A surface that mixes hydrophobic and charged side chains poses a chemical problem: a binder must cover the nonpolar groups without stranding the polar ones away from water. The site studied here, on a lipoyl-binding domain-containing protein from an Anaerolineae bacterium, was such a surface, and the binder was a 124-residue nanobody. All structures and changes in binding were computed by a model that evaluated predicted interfaces, and none was measured.

Target sequence: MAELKSVRLVNLHPRMDDSVLIDWLKQEGDLVRCGESLYIVETRKGVFEVPSEFDGRIARLLVGRGASVVPGQELALIELVA

Starting nanobody: QVQLVESGGGLVQAGGSLRLSCAASGRTFSTYSMGWFRQAPGKEREFVAAIVSSRDYTYYADSVKGRFTISRDNAKNTVYLQMNSLKPEDTAVYYCAAEGGYRALNDPDSYGYWGQGTQVTVSS

Structure prediction before any mutation:
């Protein structure tokens, strides 16, 4: 059975405030490997290209381009693959 | 491993244009996010523009938005900075930078590879 993992916005720097999801670098159904860039987020410190923590397939993107996001917020679901 | 060589700098009158080029050597040029930074004498190196490796997403410093355009040509392993409506305040040495990991695109400390710089001088 496929296991789903939440992709959550991690703290990219100390005292990270509300941020903006600039864009996704993958689409639903795409494969992604751990370390491969997954999304771009803008914080008050700058723009970050954030890699996937998982090897898997993008099952769902839960937030859209331009959305306000906070640290800890669930951004996507990845179906783990071996 | 990655070498970066800037070109296209020079002297130009205010309101003029220049296009900077950064030639990169490397097997997978398209896998690096690339940036342009600049440094005026006595000042810290500051962010100008970046282009993200996988989507051609571009990001600009507020001071250059609408005037500068970053782009790349993967077939030539080259990134460009088109600079229009130049101002004397744009006078600086311009550096091309590349990185291969986690990064804040506007933070020079995030980049591991740097070119030698090309001088841009804008006269009034």
């Amino acid at each position: 059975m496929a296991e789903l993992k939440s992709v959550r916005l991690v703290n990219l720097h100390p005292r990270m405030d509300d941020s903006v999801l600039i864009d996704w670098l993958k689409q639903e159904g795409d494969l992604v490997r751990c370390g491969e860039s997954l999304y771009i987020v803008e914080t008050r410190k700058g723009v970050f290209e954030v890699p996937s923590e998982f090897d898997g397939r993008i099952a769902r993107l839960l937030v859209g381009r331009g959305a306000s996001v906070v640290p800890g917020q669930e951004l996507a679901l990845i179906e783990l693959v071996a | 491993q990655v070498q970066l060589v800037e070109s296209g700098g020079g002297l130009v009158q205010a309101g003029g244009s220049l296009r900077l080029s950064c030639a990169a050597s490397g097997r997978t040029f398209s896998t690096y996010s690339m940036g342009w930074f600049r440094q005026a004498p006595g000042k810290e190196r500051e962010f100008v523009a970046a282009i993200v490796s996988s989507r051609d997403y571009t990001y600009y410093a507020d001071s250059v938005k609408g005037r500068f355009t970053i782009s790349r040509d993967n077939a030539k392993n080259t990134v460009y900075l088109q600079m229009n409506s130049l101002k004397p305040e744009d006078t600086a040495v311009y550096y091309c930078a590349a990185e291969g990991g986690y990064r804040a695109l506007n933070d020079p400390d995030s980049y591991g590879y740097w070119g030698q710089g090309t001088q841009v001088t804008v006269s009034s």

Numbering ran sequentially along each chain rather than by an antibody scheme. Substitutions were all in the nanobody, and each variant was built on and compared with the best design so far, called the reference. The first reference was the starting nanobody, which the model could not place reliably on the target.

## Variant 1

In CDR3, p.Arg103Met gave a predicted loss. A positive charge was exchanged for a neutral, flexible chain, but neither design had a dependable binding mode, so no contact explained the difference.

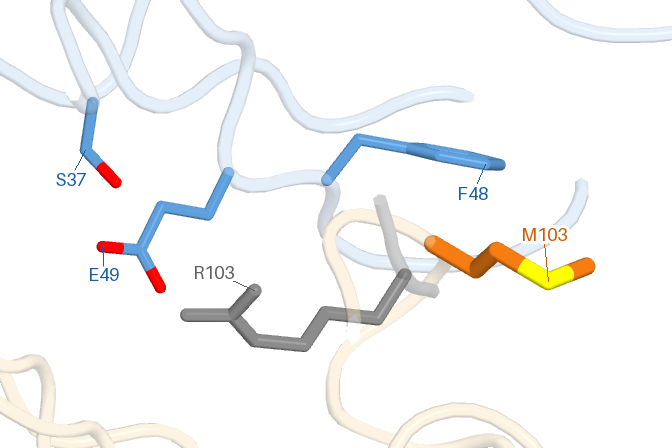
Close-up of p.Arg103Met with target Ser37, Phe48 and Glu49, showing the old side chain in gray, the new one in orange and target residues in blue. Here and below, any dashes link polar atoms that lie close in one sampled model; the text counts only contacts that most of the models share.

## Variant 2

With p.Tyr57Asp and p.Tyr59Glu in CDR2 and p.Leu105Val in CDR3, predicted affinity was lower. Aromatic rings gave way to acids and an aliphatic chain was shortened. The placement stayed uncertain, and the effects could not be separated.

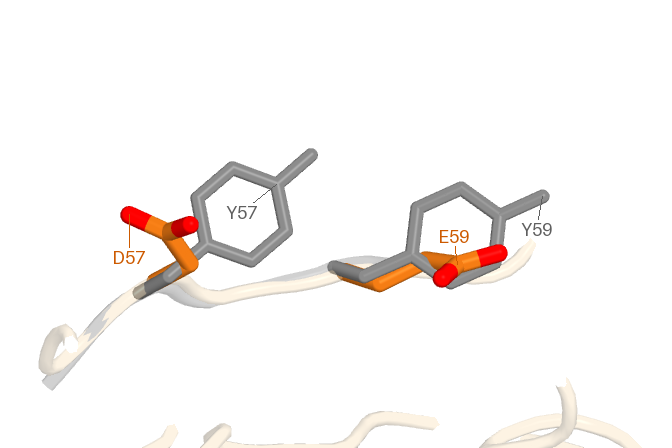
p.Tyr57Asp and p.Tyr59Glu, with the old binder overlaid on the new pose and no target residue near enough to draw.

## Variant 3

The substitution p.Leu105Tyr produced a predicted loss. The larger, more polar side chain left the nanobody without a settled position on the target.

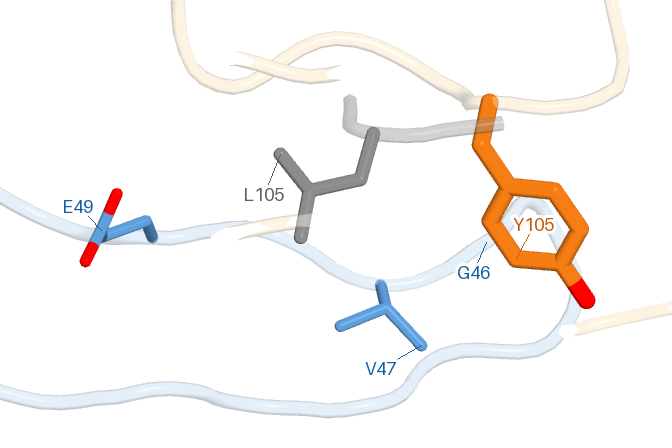
p.Leu105Tyr with target Gly46, Val47 and Glu49.

## Variant 4

Combining p.Ser53Thr and p.Arg55Met in CDR2 with p.Tyr102Arg in CDR3 left predicted affinity essentially unchanged. A positive charge in effect moved between loops, and no credible interface emerged. The substitutions were not retained.

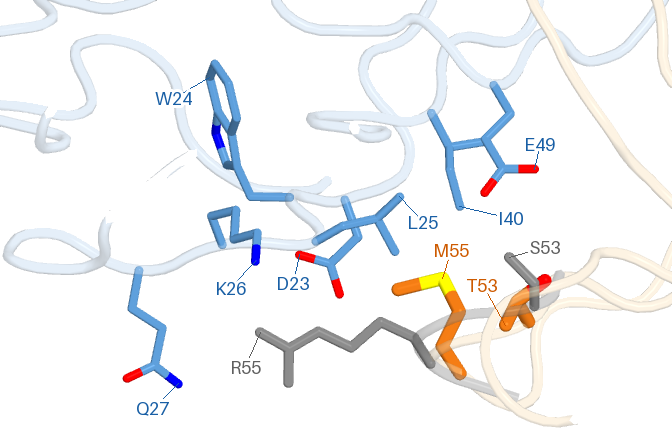
p.Arg55Met and p.Ser53Thr with target Asp23 to Gln27, Ile40 and Glu49.

## Variant 5

Predicted affinity was lower with p.Leu105Phe. Since this ring lacked a hydroxyl, polarity alone seemed unlikely to explain the earlier tyrosine result, although the geometry was too uncertain to show a cause.

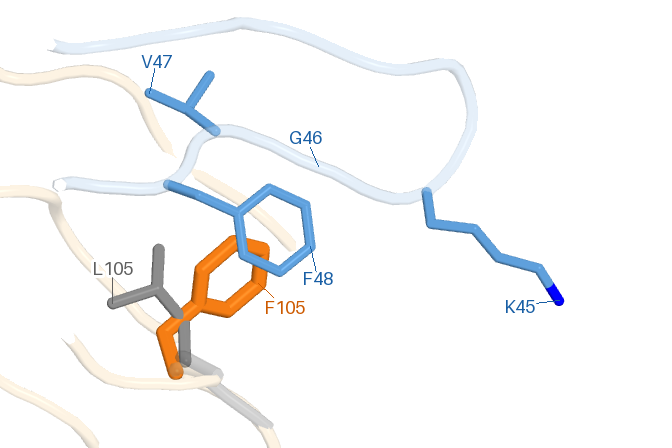
p.Leu105Phe with target Lys45 to Phe48, the old binder overlaid on the new pose.

## Variant 6

A ring in place of the CDR3 arginine, p.Arg103Tyr, brought a predicted loss. Like methionine, tyrosine removed the charge while keeping a large side chain, and there were again no reliable contacts to interpret.

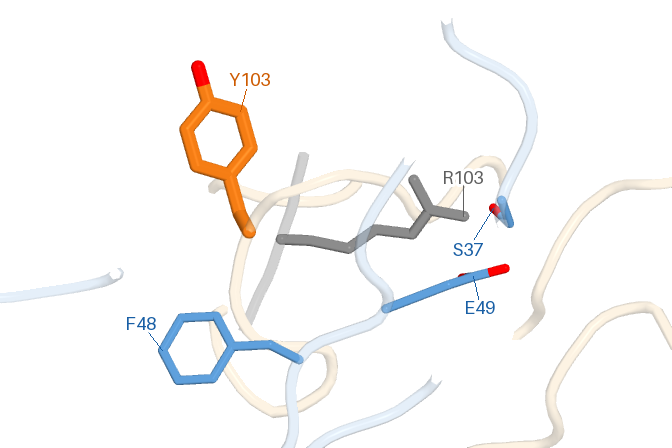
p.Arg103Tyr with target Ser37, Phe48 and Glu49.

## Variant 7

Together, p.Ser33His in CDR1 and p.Arg103Leu and p.Leu105Trp in CDR3 lowered predicted affinity. The binding mode remained unresolved. Every aromatic residue tried at nanobody position 105 had now accompanied a predicted loss, though tryptophan was not tested alone.

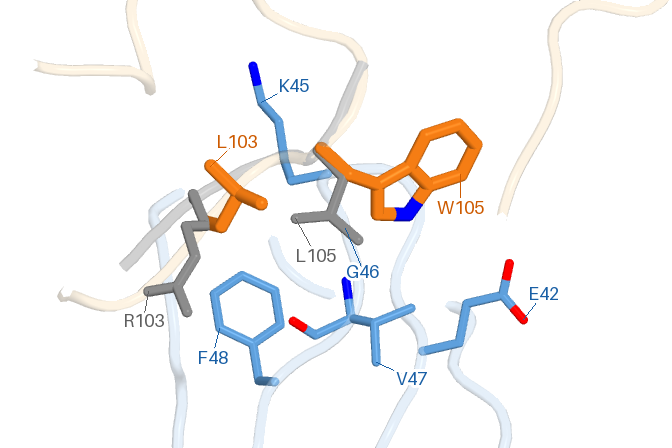
p.Leu105Trp and p.Arg103Leu with target Glu42 and Lys45 to Phe48, the old binder overlaid on the new pose.

## Variant 8

The combination of p.Tyr57Phe, p.Tyr59Leu and p.Gly101Lys gave a predicted gain and became the reference. A well-defined interface appeared. In CDR2, Phe57 rested against target Ile22, Ile40 and Val47, and Leu59 also met Val47. In CDR3, Lys101 lay along target Ser37, Glu49 and Pro51.

Removing the tyrosine hydroxyls plausibly suited this hydrophobic patch, while lysine offered a long chain and a positive charge near an acid. No substitution could be credited individually.

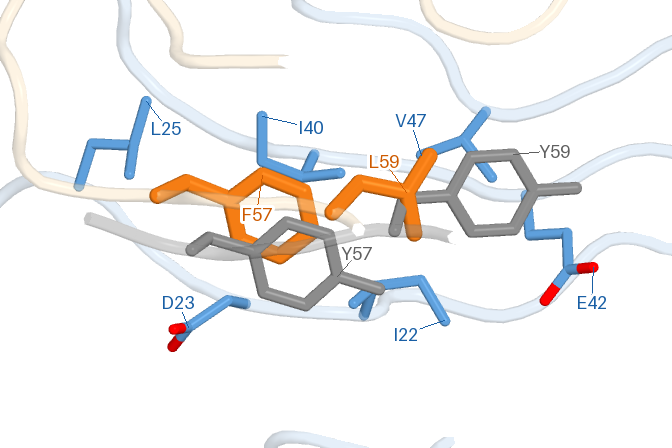
p.Tyr57Phe and p.Tyr59Leu with target Ile22, Asp23, Leu25, Ile40, Glu42 and Val47.

## Variant 9

Predicted affinity was higher with the CDR3 charge reversal p.Glu99Lys, which was carried forward. Glu99 had made no persistent contact, whereas Lys99 grazed target Glu49. Replacing a repulsive charge with an attractive one probably helped even at that distance. The gain came although nanobody Leu105 no longer packed against target Val47.

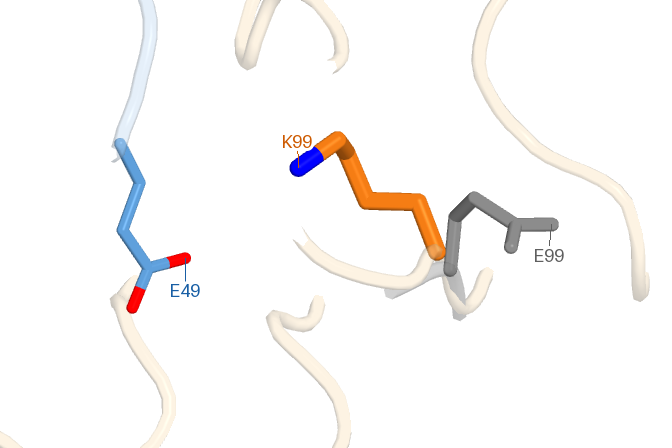
p.Glu99Lys with target Glu49.

## Variant 10

The set p.Phe57Leu, p.Lys101Tyr and p.Asn106Glu caused a large predicted loss, and the defined binding mode disappeared. In the reference, Phe57 had covered target Ile22, Asp23, Ile40 and Val47, Lys101 had lain against Glu49 and Pro51, and Asn106 had hydrogen-bonded to the Val47 backbone. Losing the ring, the positive charge or the amide could each have contributed.

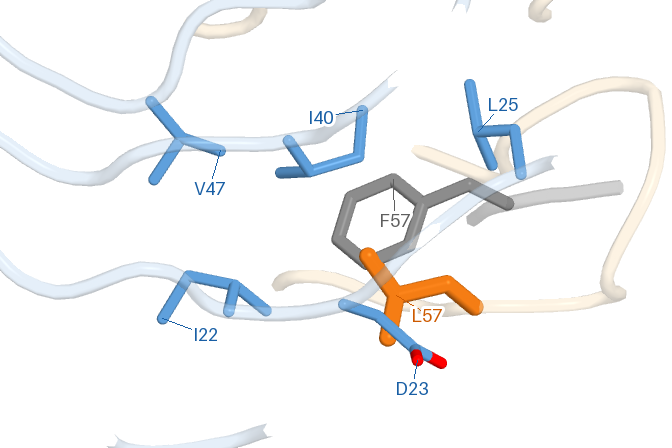
p.Phe57Leu with target Ile22, Asp23, Leu25, Ile40 and Val47.

## Variant 11

In CDR2, p.Val52Pro resulted in a predicted loss. Val52 had packed against target Glu49, but proline only brushed Glu49 and Ile40, and nanobody Phe57 lost contact with target Val47. The compact, backbone-constraining ring may have filled the space less well.

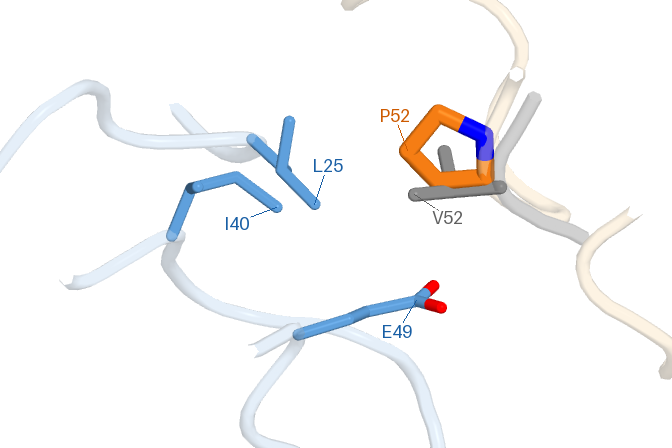
p.Val52Pro with target Leu25, Ile40 and Glu49.

## Variant 12

The CDR1 substitution p.Ser33Asp made little difference to predicted affinity and was not adopted. Ser33 had hydrogen-bonded to target Glu49, whereas aspartate set a negative charge beside it, and nanobody Phe57 came away from target Val47. These contacts looked unfavorable and did not explain the neutral result.

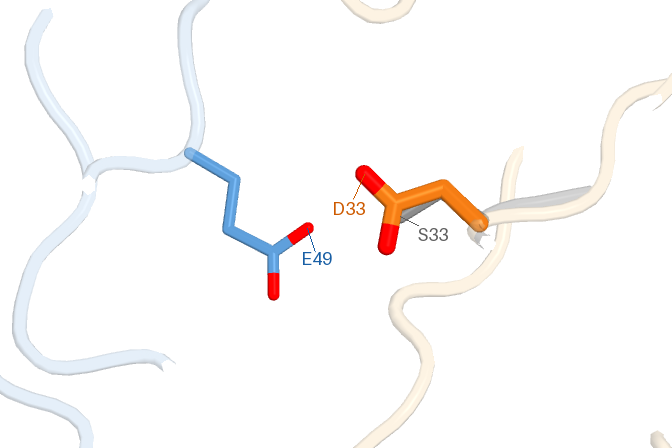
p.Ser33Asp with target Glu49.

## Variant 13

Predicted affinity was far lower with p.Asp56Tyr, p.Phe57Met and p.Ala104Val, and the nanobody could no longer be placed with confidence. Asp56 had only skimmed target Leu25, Phe57 had covered the patch around Ile22 and Ile40, and Ala104 had sat against Phe48. Loss of the ring or crowding at position 104 were plausible causes, but neither was isolated.

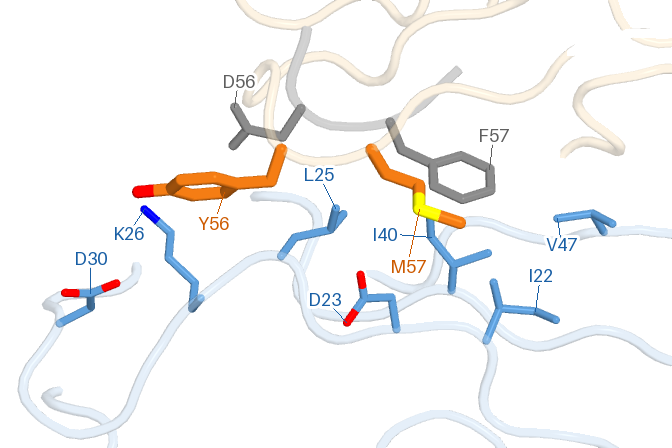
p.Phe57Met and p.Asp56Tyr with target Ile22, Asp23, Leu25, Lys26, Asp30, Ile40 and Val47.

## Variant 14

A variant carrying p.Val52Leu, p.Arg55Gly and p.Arg103Gly showed a predicted gain and replaced the reference. Leu52 kept the contact with target Glu49 and also reached Leu25, a suitable partner for a longer aliphatic chain. Position 55 had no lasting contact before or after. Arg103 had lightly touched target Val47, Phe48 and Glu49, and glycine kept only a glancing contact with Phe48.

Nanobody Tyr102 traded a backbone-to-backbone hydrogen bond with target Glu49 for a hydrogen bond to the Leu12 backbone. Phe57 lost contact with target Val47, as did Lys101 with Pro51. The improvement could be assigned only to the whole set.

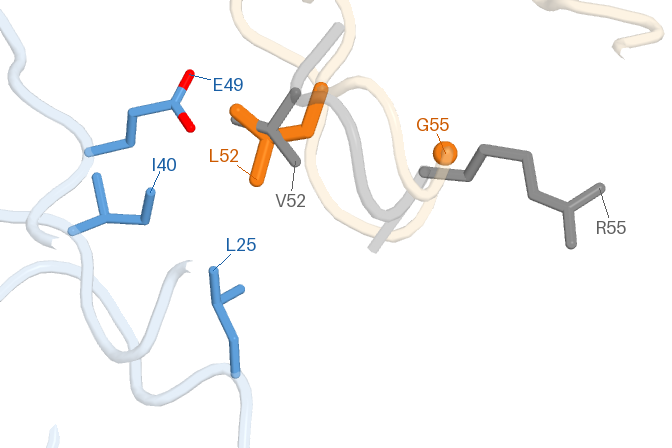
p.Val52Leu and p.Arg55Gly with target Leu25, Ile40 and Glu49.

## Variant 15

Introducing p.Leu52Asp, p.Gly103Ala and p.Leu105Asn led to a large predicted loss, with no trustworthy pose remaining. Aspartate put an acid where Leu52 had met target Leu25 and Glu49, probably a poor match for both. Gly103 had been at the edge of target Phe48, and Leu105 had shared a backbone-to-backbone hydrogen bond with Val47, so changes there might also have disturbed CDR3.

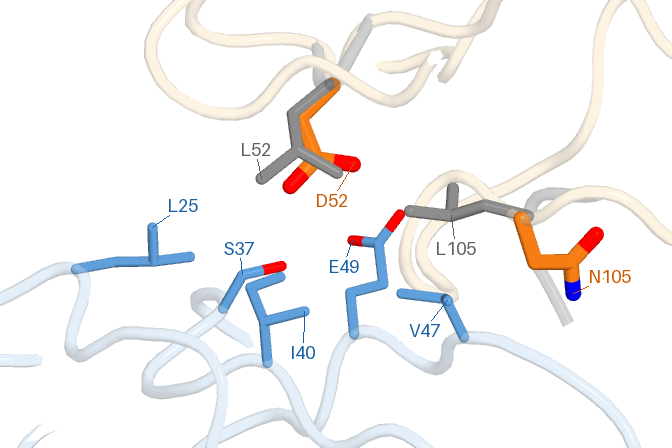
p.Leu52Asp and p.Leu105Asn with target Leu25, Ser37, Ile40, Val47 and Glu49, the variant overlaid on the earlier design's pose.

## Variant 16

On its own, p.Phe57Ile sharply lowered predicted affinity. Phe57 had packed against target Ile22 and Ile40, and with isoleucine the interface was no longer defined. Hydrophobicity was apparently insufficient, and a branched chain probably could not replace the broad, flat ring. This agreed with the earlier combinations containing leucine or methionine here.

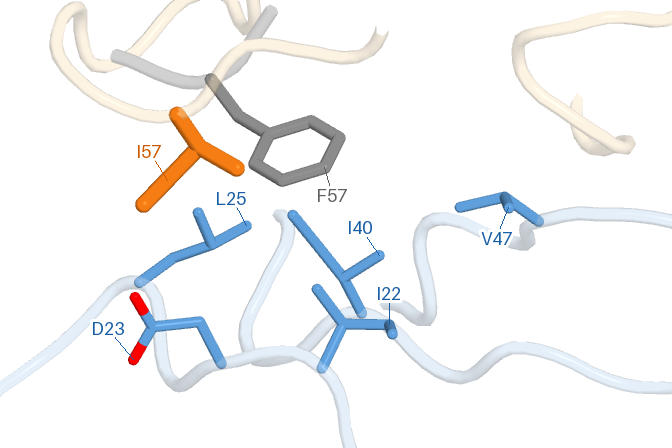
p.Phe57Ile with target Ile22, Asp23, Leu25, Ile40 and Val47.

## Variant 17

Applied to the current reference, p.Ser33Asp gave a predicted gain and was kept. As before, the serine hydrogen bond to target Glu49 gave way to neighboring negative charges. This time nanobody Lys99 formed a salt bridge with Glu49, while Tyr102 lost its bond to the target Leu12 backbone.

Asp33 may have helped position Lys99, whose charge could offset the repulsion. The same substitution had been neutral before positions 52, 55 and 103 changed, so its value appeared to depend on context.

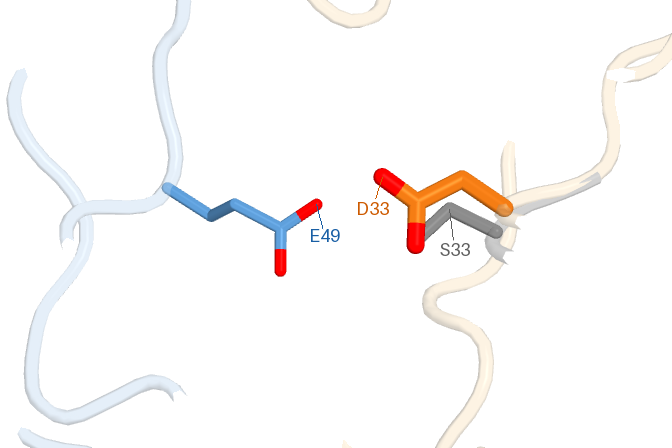
p.Ser33Asp with target Glu49.

## Variant 18

Repeated in the Asp33 background, p.Phe57Ile produced a large predicted loss. The ring's contacts with target Ile22, Asp23 and Ile40 gave way to an uncertain placement. The strengthened charge pairing elsewhere evidently could not compensate.

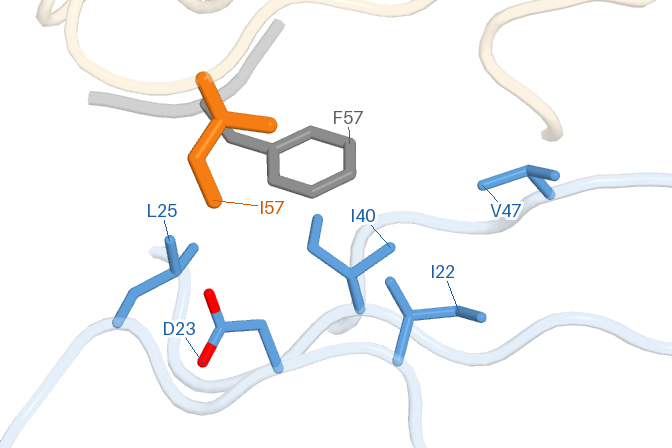
p.Phe57Ile with target Ile22, Asp23, Leu25, Ile40 and Val47.

## Final design and site requirements

Variant 17 was the best design, with a confidently modelled interface and far higher predicted affinity than the starting nanobody. It carried p.Ser33Asp, p.Val52Leu, p.Arg55Gly, p.Tyr57Phe, p.Tyr59Leu, p.Glu99Lys, p.Gly101Lys and p.Arg103Gly.

Final sequence: QVQLVESGGGLVQAGGSLRLSCAASGRTFSTYDMGWFRQAPGKEREFVAAILSSGDFTLYADSVKGRFTISRDNAKNTVYLQMNSLKPEDTAVYYCAAKGKYGALNDPDSYGYWGQGTQVTVSS

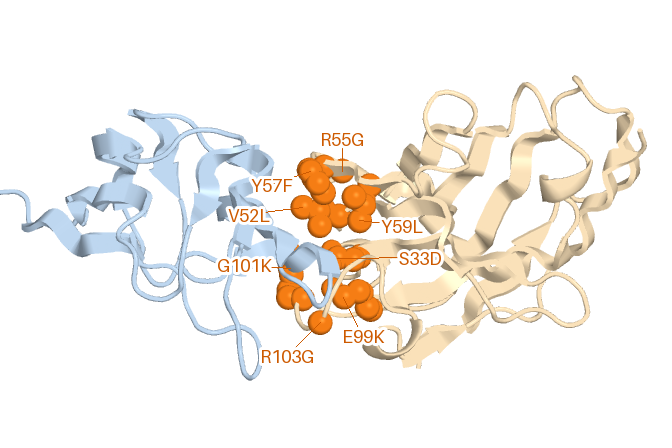
The final complex, with the target in pale blue, the binder in pale orange and side chains that differ from the start as orange spheres.

The predictions favored hydrophobic coverage from CDR2. The clearest requirement was phenylalanine at nanobody position 57, over target Ile22, Asp23 and Ile40. Leucines at 52 and 59 covered target Leu25 and Val47, respectively, though neither was tested alone.

Around target Glu49, the model favored lysine at nanobody position 99 for a salt bridge, with Lys101 packed alongside. Asp33 helped only in the background where that bridge formed. The rest of CDR3 followed the target strand, with the small Ala104 against Gly46 and Phe48, and with the Leu105 backbone and Asn106 hydrogen-bonded to the Val47 backbone.

The predictions argued against a nonaromatic residue at position 57, proline at 52 and glutamate at 99. Weaker evidence, from combined substitutions or uncertain poses, also discouraged an acid at 52, aromatic residues at 105, and changes to Lys101, Ala104 or Asn106.